Interviewer: A tryptophan lies among the strands at this site on the target, a bacterial allene oxide cyclase barrel-like domain-containing protein.

The target reads: MANETLQTPAQGQICRSMAGLGNYNYAADGRSGVAALAGNLRGGVHFRQIGEFRDLGDGRLEGEFEHMFVTEDGSTLRTRDKSWGVAVPGTDYIVGGAAYTVVEGTGEFQDFKGTFRSWGTFAPKEGKAILRYEGQICRPD

The starting minibinder reads: NEAKYAGKGAEPLSEEDQKTFLRFFMKLLVSYDEEEQKEILRQAKERFSDNPAIVYVYDVLAEGMGV

Predicted structure:
Amino acid sequence: MANETLQTPAQGQICRSMAGLGNYNYAADGRSGVAALAGNLRGGVHFRQIGEFRDLGDGRLEGEFEHMFVTEDGSTLRTRDKSWGVAVPGTDYIVGGAAYTVVEGTGEFQDFKGTFRSWGTFAPKEGKAILRYEGQICRPD
Amino acid sequence: NEAKYAGKGAEPLSEEDQKTFLRFFMKLLVSYDEEEQKEILRQAKERFSDNPAIVYVYDVLAEGMGV
Repeated sequence: MANETLQTPAQGQICRSMAGLGNYNYAADGRSGVAALAGNLRGGVHFRQIGEFRDLGDGRLEGEFEHMFVTEDGSTLRTRDKSWGVAVPGTDYIVGGAAYTVVEGTGEFQDFKGTFRSWGTFAPKEGKAILRYEGQICRPD
Repeated sequence: NEAKYAGKGAEPLSEEDQKTFLRFFMKLLVSYDEEEQKEILRQAKERFSDNPAIVYVYDVLAEGMGV
């Protein structure tokens, strides 16, 4: 029987679940924007593209972003992200996601490290996306 | 290589197919059970089996979801 209700941190770590949805809105430049988050990161985020997307020539795109999350109590989490995408033929949608690597955290995120991920659907002509984020990040106890 | 980018030149999906694509996406978006996610992906790929480009999109999505 799996004991899913008991979570014992390995190696004396404290871990936070990253689970929820983000409602993304891009600025007019298509390179930055804001999102409202639900779930474990309830609050907001500002994100911006770093450099240019790489078109792999097979319908896939790769890029980099930085995210600055701010939760309701004012704690912050800054990440550097590697993103991926693929155009959905016959539509204006892109399916994509990212791996978010923690760079720095304050407040409830102080000393946390690790990577969590997202995936979702982007409507770039409308400047909108819905992403699900998931995973966990941890700090020493 | 431009064949994968053919989405720019691809025939538009019908309104019904676009709604169906989004419906499967919304099912995935709110599923927290890996076996359920796999079944939704299987059903989506079956529904779009006559459109290899859309099946490829679901395969890429599955990779990104880790399933």

What kind of evidence do we have?

Designer: Every structure and binding outcome here is a computational prediction, and none comes from an assay. Each candidate mutates the best binder so far, the incumbent, and is compared with it.

Interviewer: What happens with arginine in place of Glu2 and isoleucine in place of both Phe25 and Val60?

Designer: Together they are predicted to stabilize the complex, making a new incumbent. Ile60 brings a slightly larger nonpolar side chain to the same target residues, Arg60, Trp84 and Val86. Ile25 keeps target Thr121 but leaves Trp119 and Gly120, while binder Phe21 gains target Val95. Position 2 has no lasting contact either way. No single mutation can take the credit.

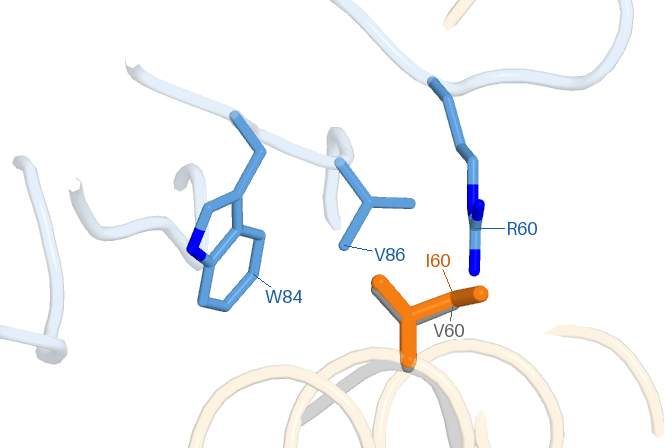
Isoleucine (orange) in place of Val60 (gray), beside target Arg60, Trp84 and Val86 (blue). Only one of the repeated predictions is pictured each time, with dashes for its possible hydrogen bonds; the text goes by what most predictions agree on, which may be fewer bonds.

Interviewer: And glutamine in place of Pro12, with methionine in place of Leu61?

Designer: Binding is less likely, by the model. Position 12 still grazes target Gly90, and Met61 retains target Val95 and Trp119. Binder Leu29 loses target Leu21, but the contacts explain little else.

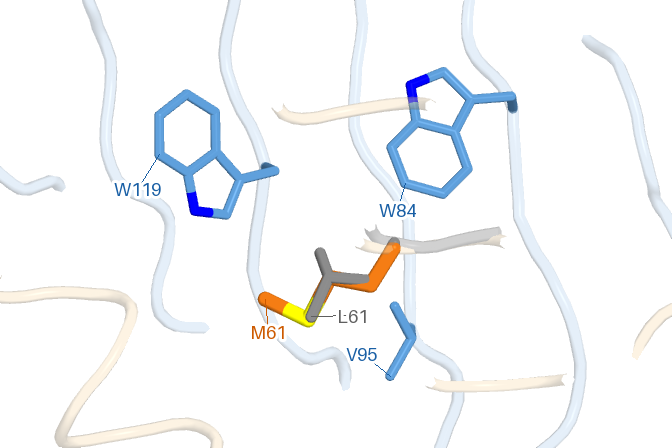
Methionine in place of Leu61, near target Trp84, Val95 and Trp119.

Interviewer: What about lysine in place of Tyr5, aspartate in place of Leu29 and tryptophan in place of Ser31?

Designer: They are predicted to destabilize the complex greatly. Leu29 nestles against target Leu21, Trp119, Ile130 and Arg132; aspartate keeps only the arginine, probably because a charge suits that greasy patch poorly. Binder positions 28 and 31 also lose their backbone hydrogen bonds to target Arg132.

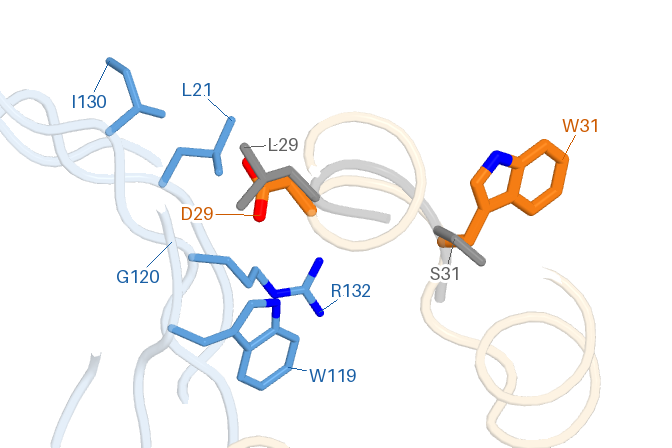
Aspartate in place of Leu29 and tryptophan in place of Ser31, near target Leu21, Trp119 and Arg132.

Interviewer: Asparagine in place of Tyr5 and glutamine in place of Ser31?

Designer: That candidate is far less likely to bind, by the model, and has no reliable placement. The incumbent's Ser31 bonds to target Arg132 through its backbone, so perhaps loop shape matters. Its Tyr5 holds no steady contact, and the cause stays unclear.

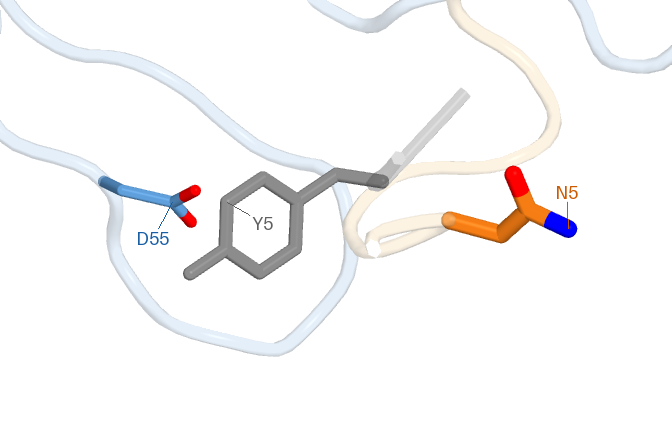
Asparagine in place of Tyr5, overlaid on the incumbent's pose, with target Asp55.

Interviewer: How about phenylalanine in place of Tyr5, lysine in place of Leu13 and asparagine in place of Tyr56?

Designer: The predicted complex is much less stable, and the binder shifts. Position 13 loses its backbone hydrogen bond with target Gly90 and its contact with Thr91. Asn56, shorter than tyrosine, loses the hydrogen bond to target Asp58's backbone.

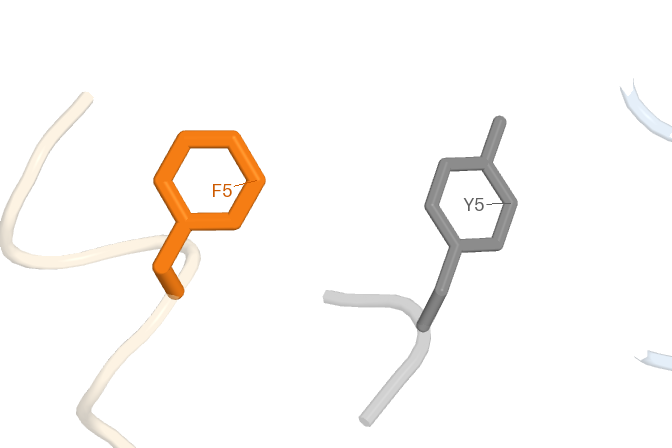
Phenylalanine in place of Tyr5, with the incumbent overlaid on the new pose and no target residue nearby.

Interviewer: Isoleucine in place of Leu13, asparagine in place of Ile54 and methionine in place of Leu61?

Designer: By the model, binding becomes far less likely, with no dependable pose. The original residues meet the target's loop from Val88 to Thr91, Ile54 only lightly, and its Val95 and Trp119. Several supports may be disturbed at once.

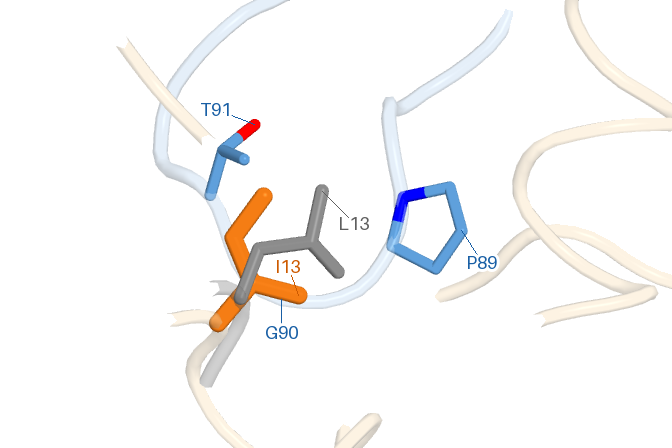
Isoleucine in place of Leu13, near target Pro89, Gly90 and Thr91.

Interviewer: What of lysine in place of Glu15 and methionine in place of Leu29?

Designer: This pair is predicted to stabilize the complex, and both carry forward. Met29 keeps target Leu21, Trp119 and Ile130 and adds Gly120 and Leu131. It stops resting against target Arg132 but preserves the backbone hydrogen bond. Flexible, unbranched methionine may fit this nonpolar patch better, though Lys15, despite lacking steady contact, could contribute.

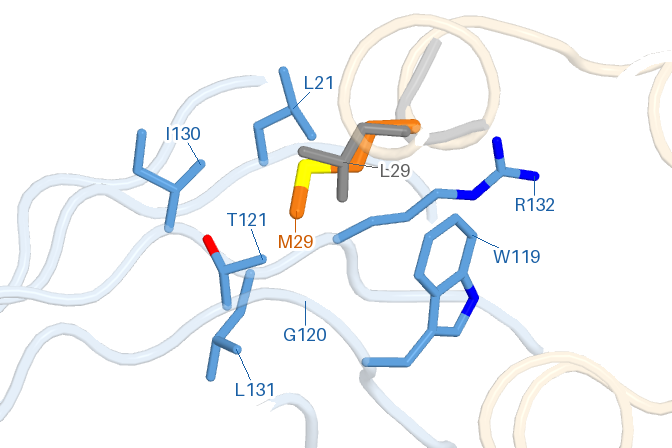
Methionine in place of Leu29, among target Leu21, Trp119, Gly120, Ile130, Leu131 and Arg132.

Interviewer: Asparagine in place of Leu13, with tryptophan in place of Phe21?

Designer: The model finds this less likely to bind. Trp21 adds target Tyr93 to Val88 and Val95, but Asn13 lets go of target Gly90 and Thr91, and binder Ala10 leaves target Pro89. Releasing that loop plausibly outweighs the added packing.

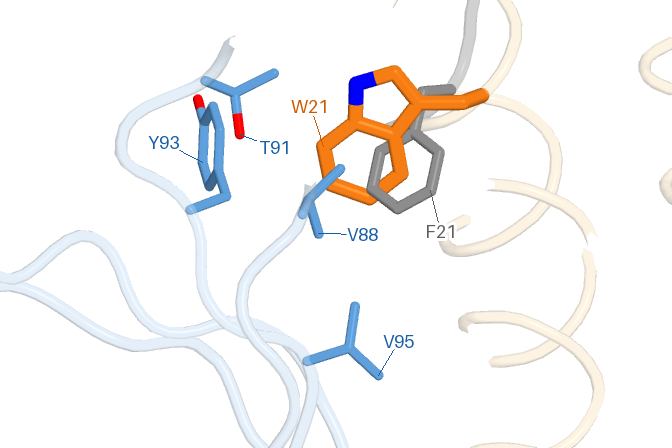
Tryptophan in place of Phe21, near target Val88, Tyr93 and Val95.

Interviewer: And lysine in place of Tyr5, with phenylalanine in place of Met65?

Designer: A large destabilization is predicted. The contacts don't explain it: Phe65 still touches target Trp119 and bonds through its backbone to target Arg117, and position 5 has no steady partner before or after.

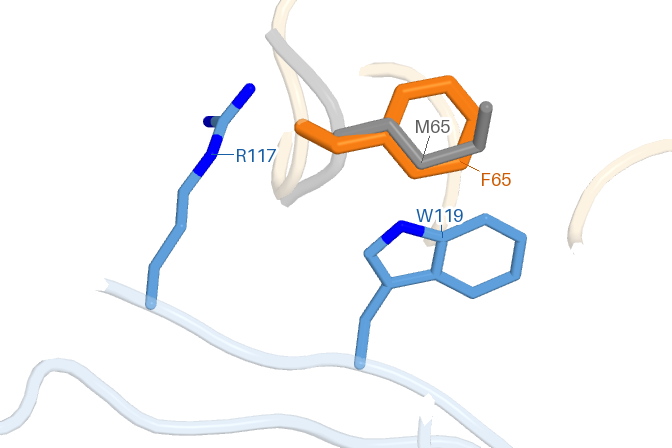
Phenylalanine in place of Met65, beside target Arg117 and Trp119.

Interviewer: Tryptophan in place of Tyr5, tyrosine in place of Leu13 and lysine in place of Ile54?

Designer: These make binding much less likely, by the model. Trp5 reaches target Asp58 and Gly59, but Tyr13 loses the backbone bond with target Gly90 while keeping Thr91. Binder Ala10 and Phe21 lose target Pro89 and Val95, respectively, and position 54 stops brushing the loop. Again, a looser hold there may be responsible.

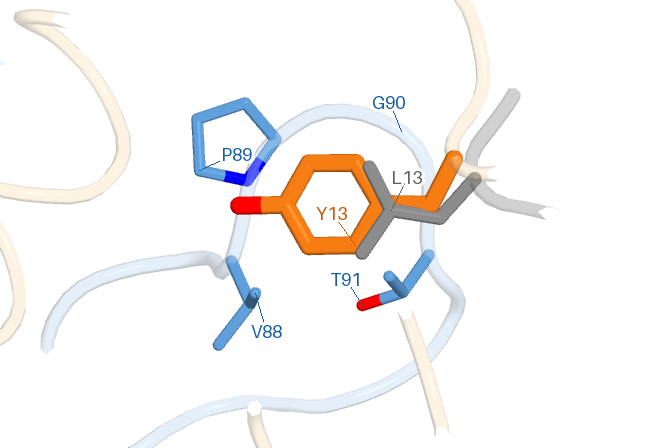
Tyrosine in place of Leu13, along target Val88, Pro89, Gly90 and Thr91.

Interviewer: What follows from threonine in place of Phe21 and tyrosine in place of Ile60?

Designer: The pair is predicted to destabilize the complex severely, leaving no trustworthy pose. Threonine may be too small to cover target Val88 and Val95, and tyrosine too bulky beside target Arg60, Trp84 and Val86.

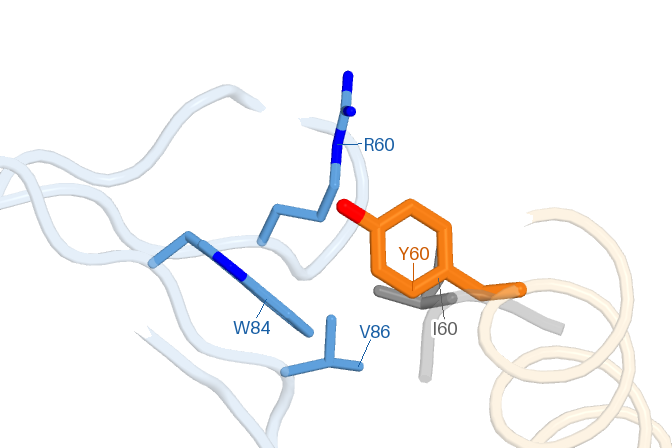
Tyrosine in place of Ile60, near target Arg60, Trp84 and Val86.

Interviewer: Tryptophan in place of Ile60 and methionine in place of Gly64?

Designer: The modelled complex is less stable. Met64 gains packing against target Trp84 and a backbone bond to target Arg117, but Trp60 loses that Trp84, and binder Val57 loses target Val86. A large ring at position 60 may crowd the fit.

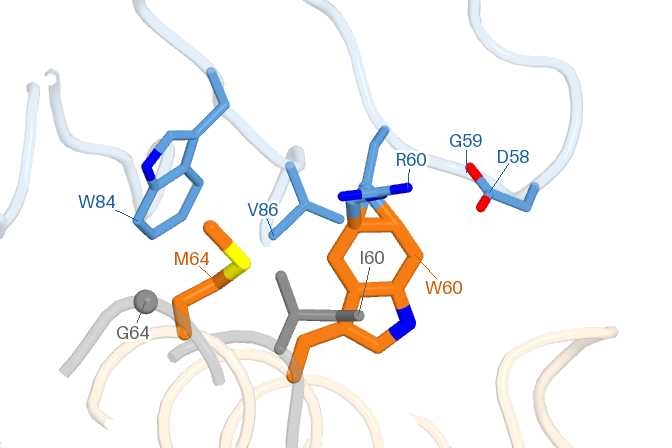
Tryptophan in place of Ile60 and methionine in place of Gly64, near target Arg60, Trp84 and Val86.

Interviewer: How does valine in place of Leu13 fare with histidine in place of Leu61?

Designer: The candidate is far less likely to bind, by the model, which cannot place it confidently. Valine may fit the target's Gly90 loop poorly, and polar histidine may be ill suited to target Val95 and Trp119.

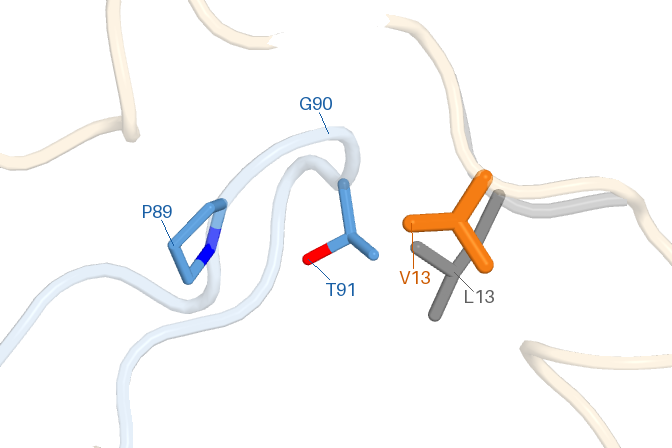
Valine in place of Leu13, beside target Pro89, Gly90 and Thr91.

Interviewer: Threonine in place of Gln18 and leucine in place of Met65?

Designer: They are predicted to destabilize the complex. Position 18 trades target Thr91 for Tyr93, while Leu65 keeps methionine's contacts with target Arg117 and Trp119. These small differences offer no clear cause.

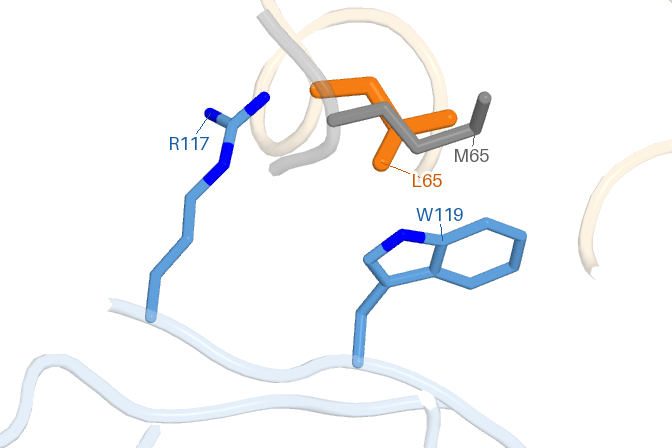
Leucine in place of Met65, near target Arg117 and Trp119.

Interviewer: What about methionine in place of Ile25, tryptophan in place of Met29 and valine in place of Gly64?

Designer: Modelled binding is far less likely. Met25 swaps target Thr121 for Val95, Trp119 and Gly120, and Val64 engages target Trp84 and Arg117. Yet Trp29 loses target Leu21, Trp119, Gly120 and Leu131, suggesting that its rigid ring cannot settle where methionine does.

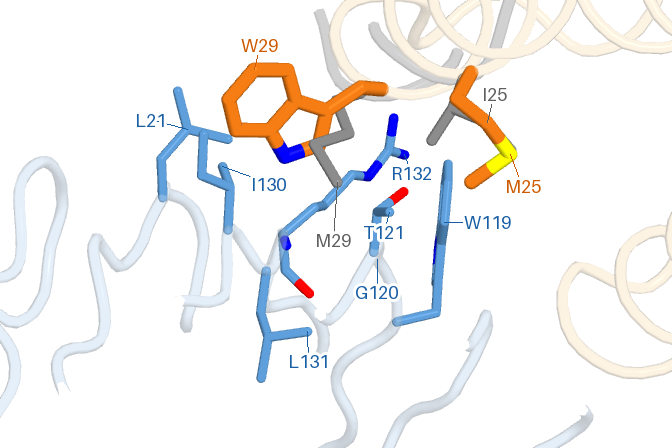
Tryptophan in place of Met29 and methionine in place of Ile25, near target Leu21, Trp119, Thr121 and Ile130.

Interviewer: And arginine in place of Ala6, with alanine in place of Leu22?

Designer: The prediction is a less stable complex. Ala22 loses target Tyr93, presumably for lack of reach, and position 6 loses its faint touch on target Gly59.

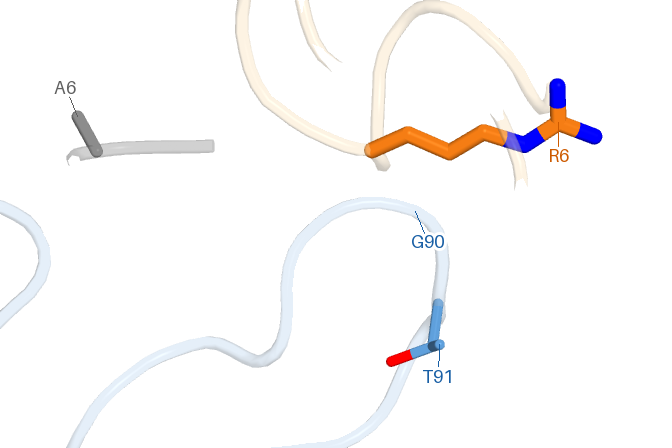
Arginine in place of Ala6, with the incumbent overlaid on the new pose and target Gly90 and Thr91 drawn.

Interviewer: Which design is best overall?

Designer: The one carrying Arg2, Lys15, Ile25, Met29 and Ile60, which the model finds far more likely to bind than the start, with a confidently predicted interface.

It reads: NRAKYAGKGAEPLSKEDQKTFLRFIMKLMVSYDEEEQKEILRQAKERFSDNPAIVYVYDILAEGMGV

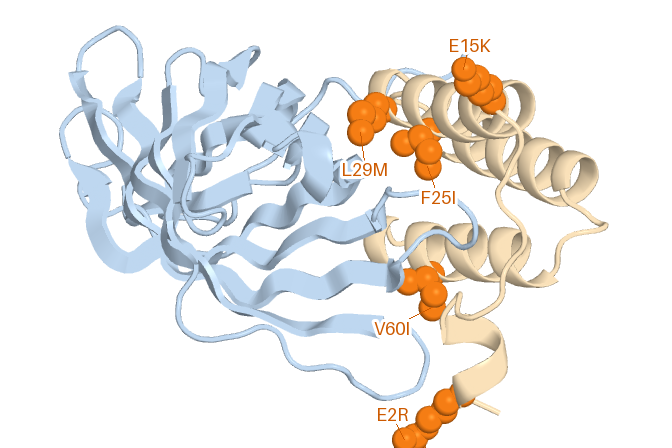
The final complex, with the target pale blue, the binder pale orange and the mutated side chains as orange spheres.

Interviewer: So what does this target want from a binder?

Designer: The predictions favor fitted nonpolar side chains across its strands: methionine at binder position 29 and leucine at 61 around target Trp119, isoleucine at 25 on target Thr121, and isoleucine at 60 against target Trp84 and Val86. Around the target's Gly90 loop, they favor binder Leu13, Phe21 and Leu22. Backbone hydrogen bonds to target Gly90, Arg117 and Arg132 accompany this packing, as does a salt bridge from binder Glu63 to target Arg60.

They disfavor aspartate or tryptophan at binder position 29, aromatic rings at 60, and replacing Leu13 or Ser31. Every candidate replacing Tyr5 also fares far worse, which its contacts don't explain. Because the mutations always come in groups, each preference remains an inference.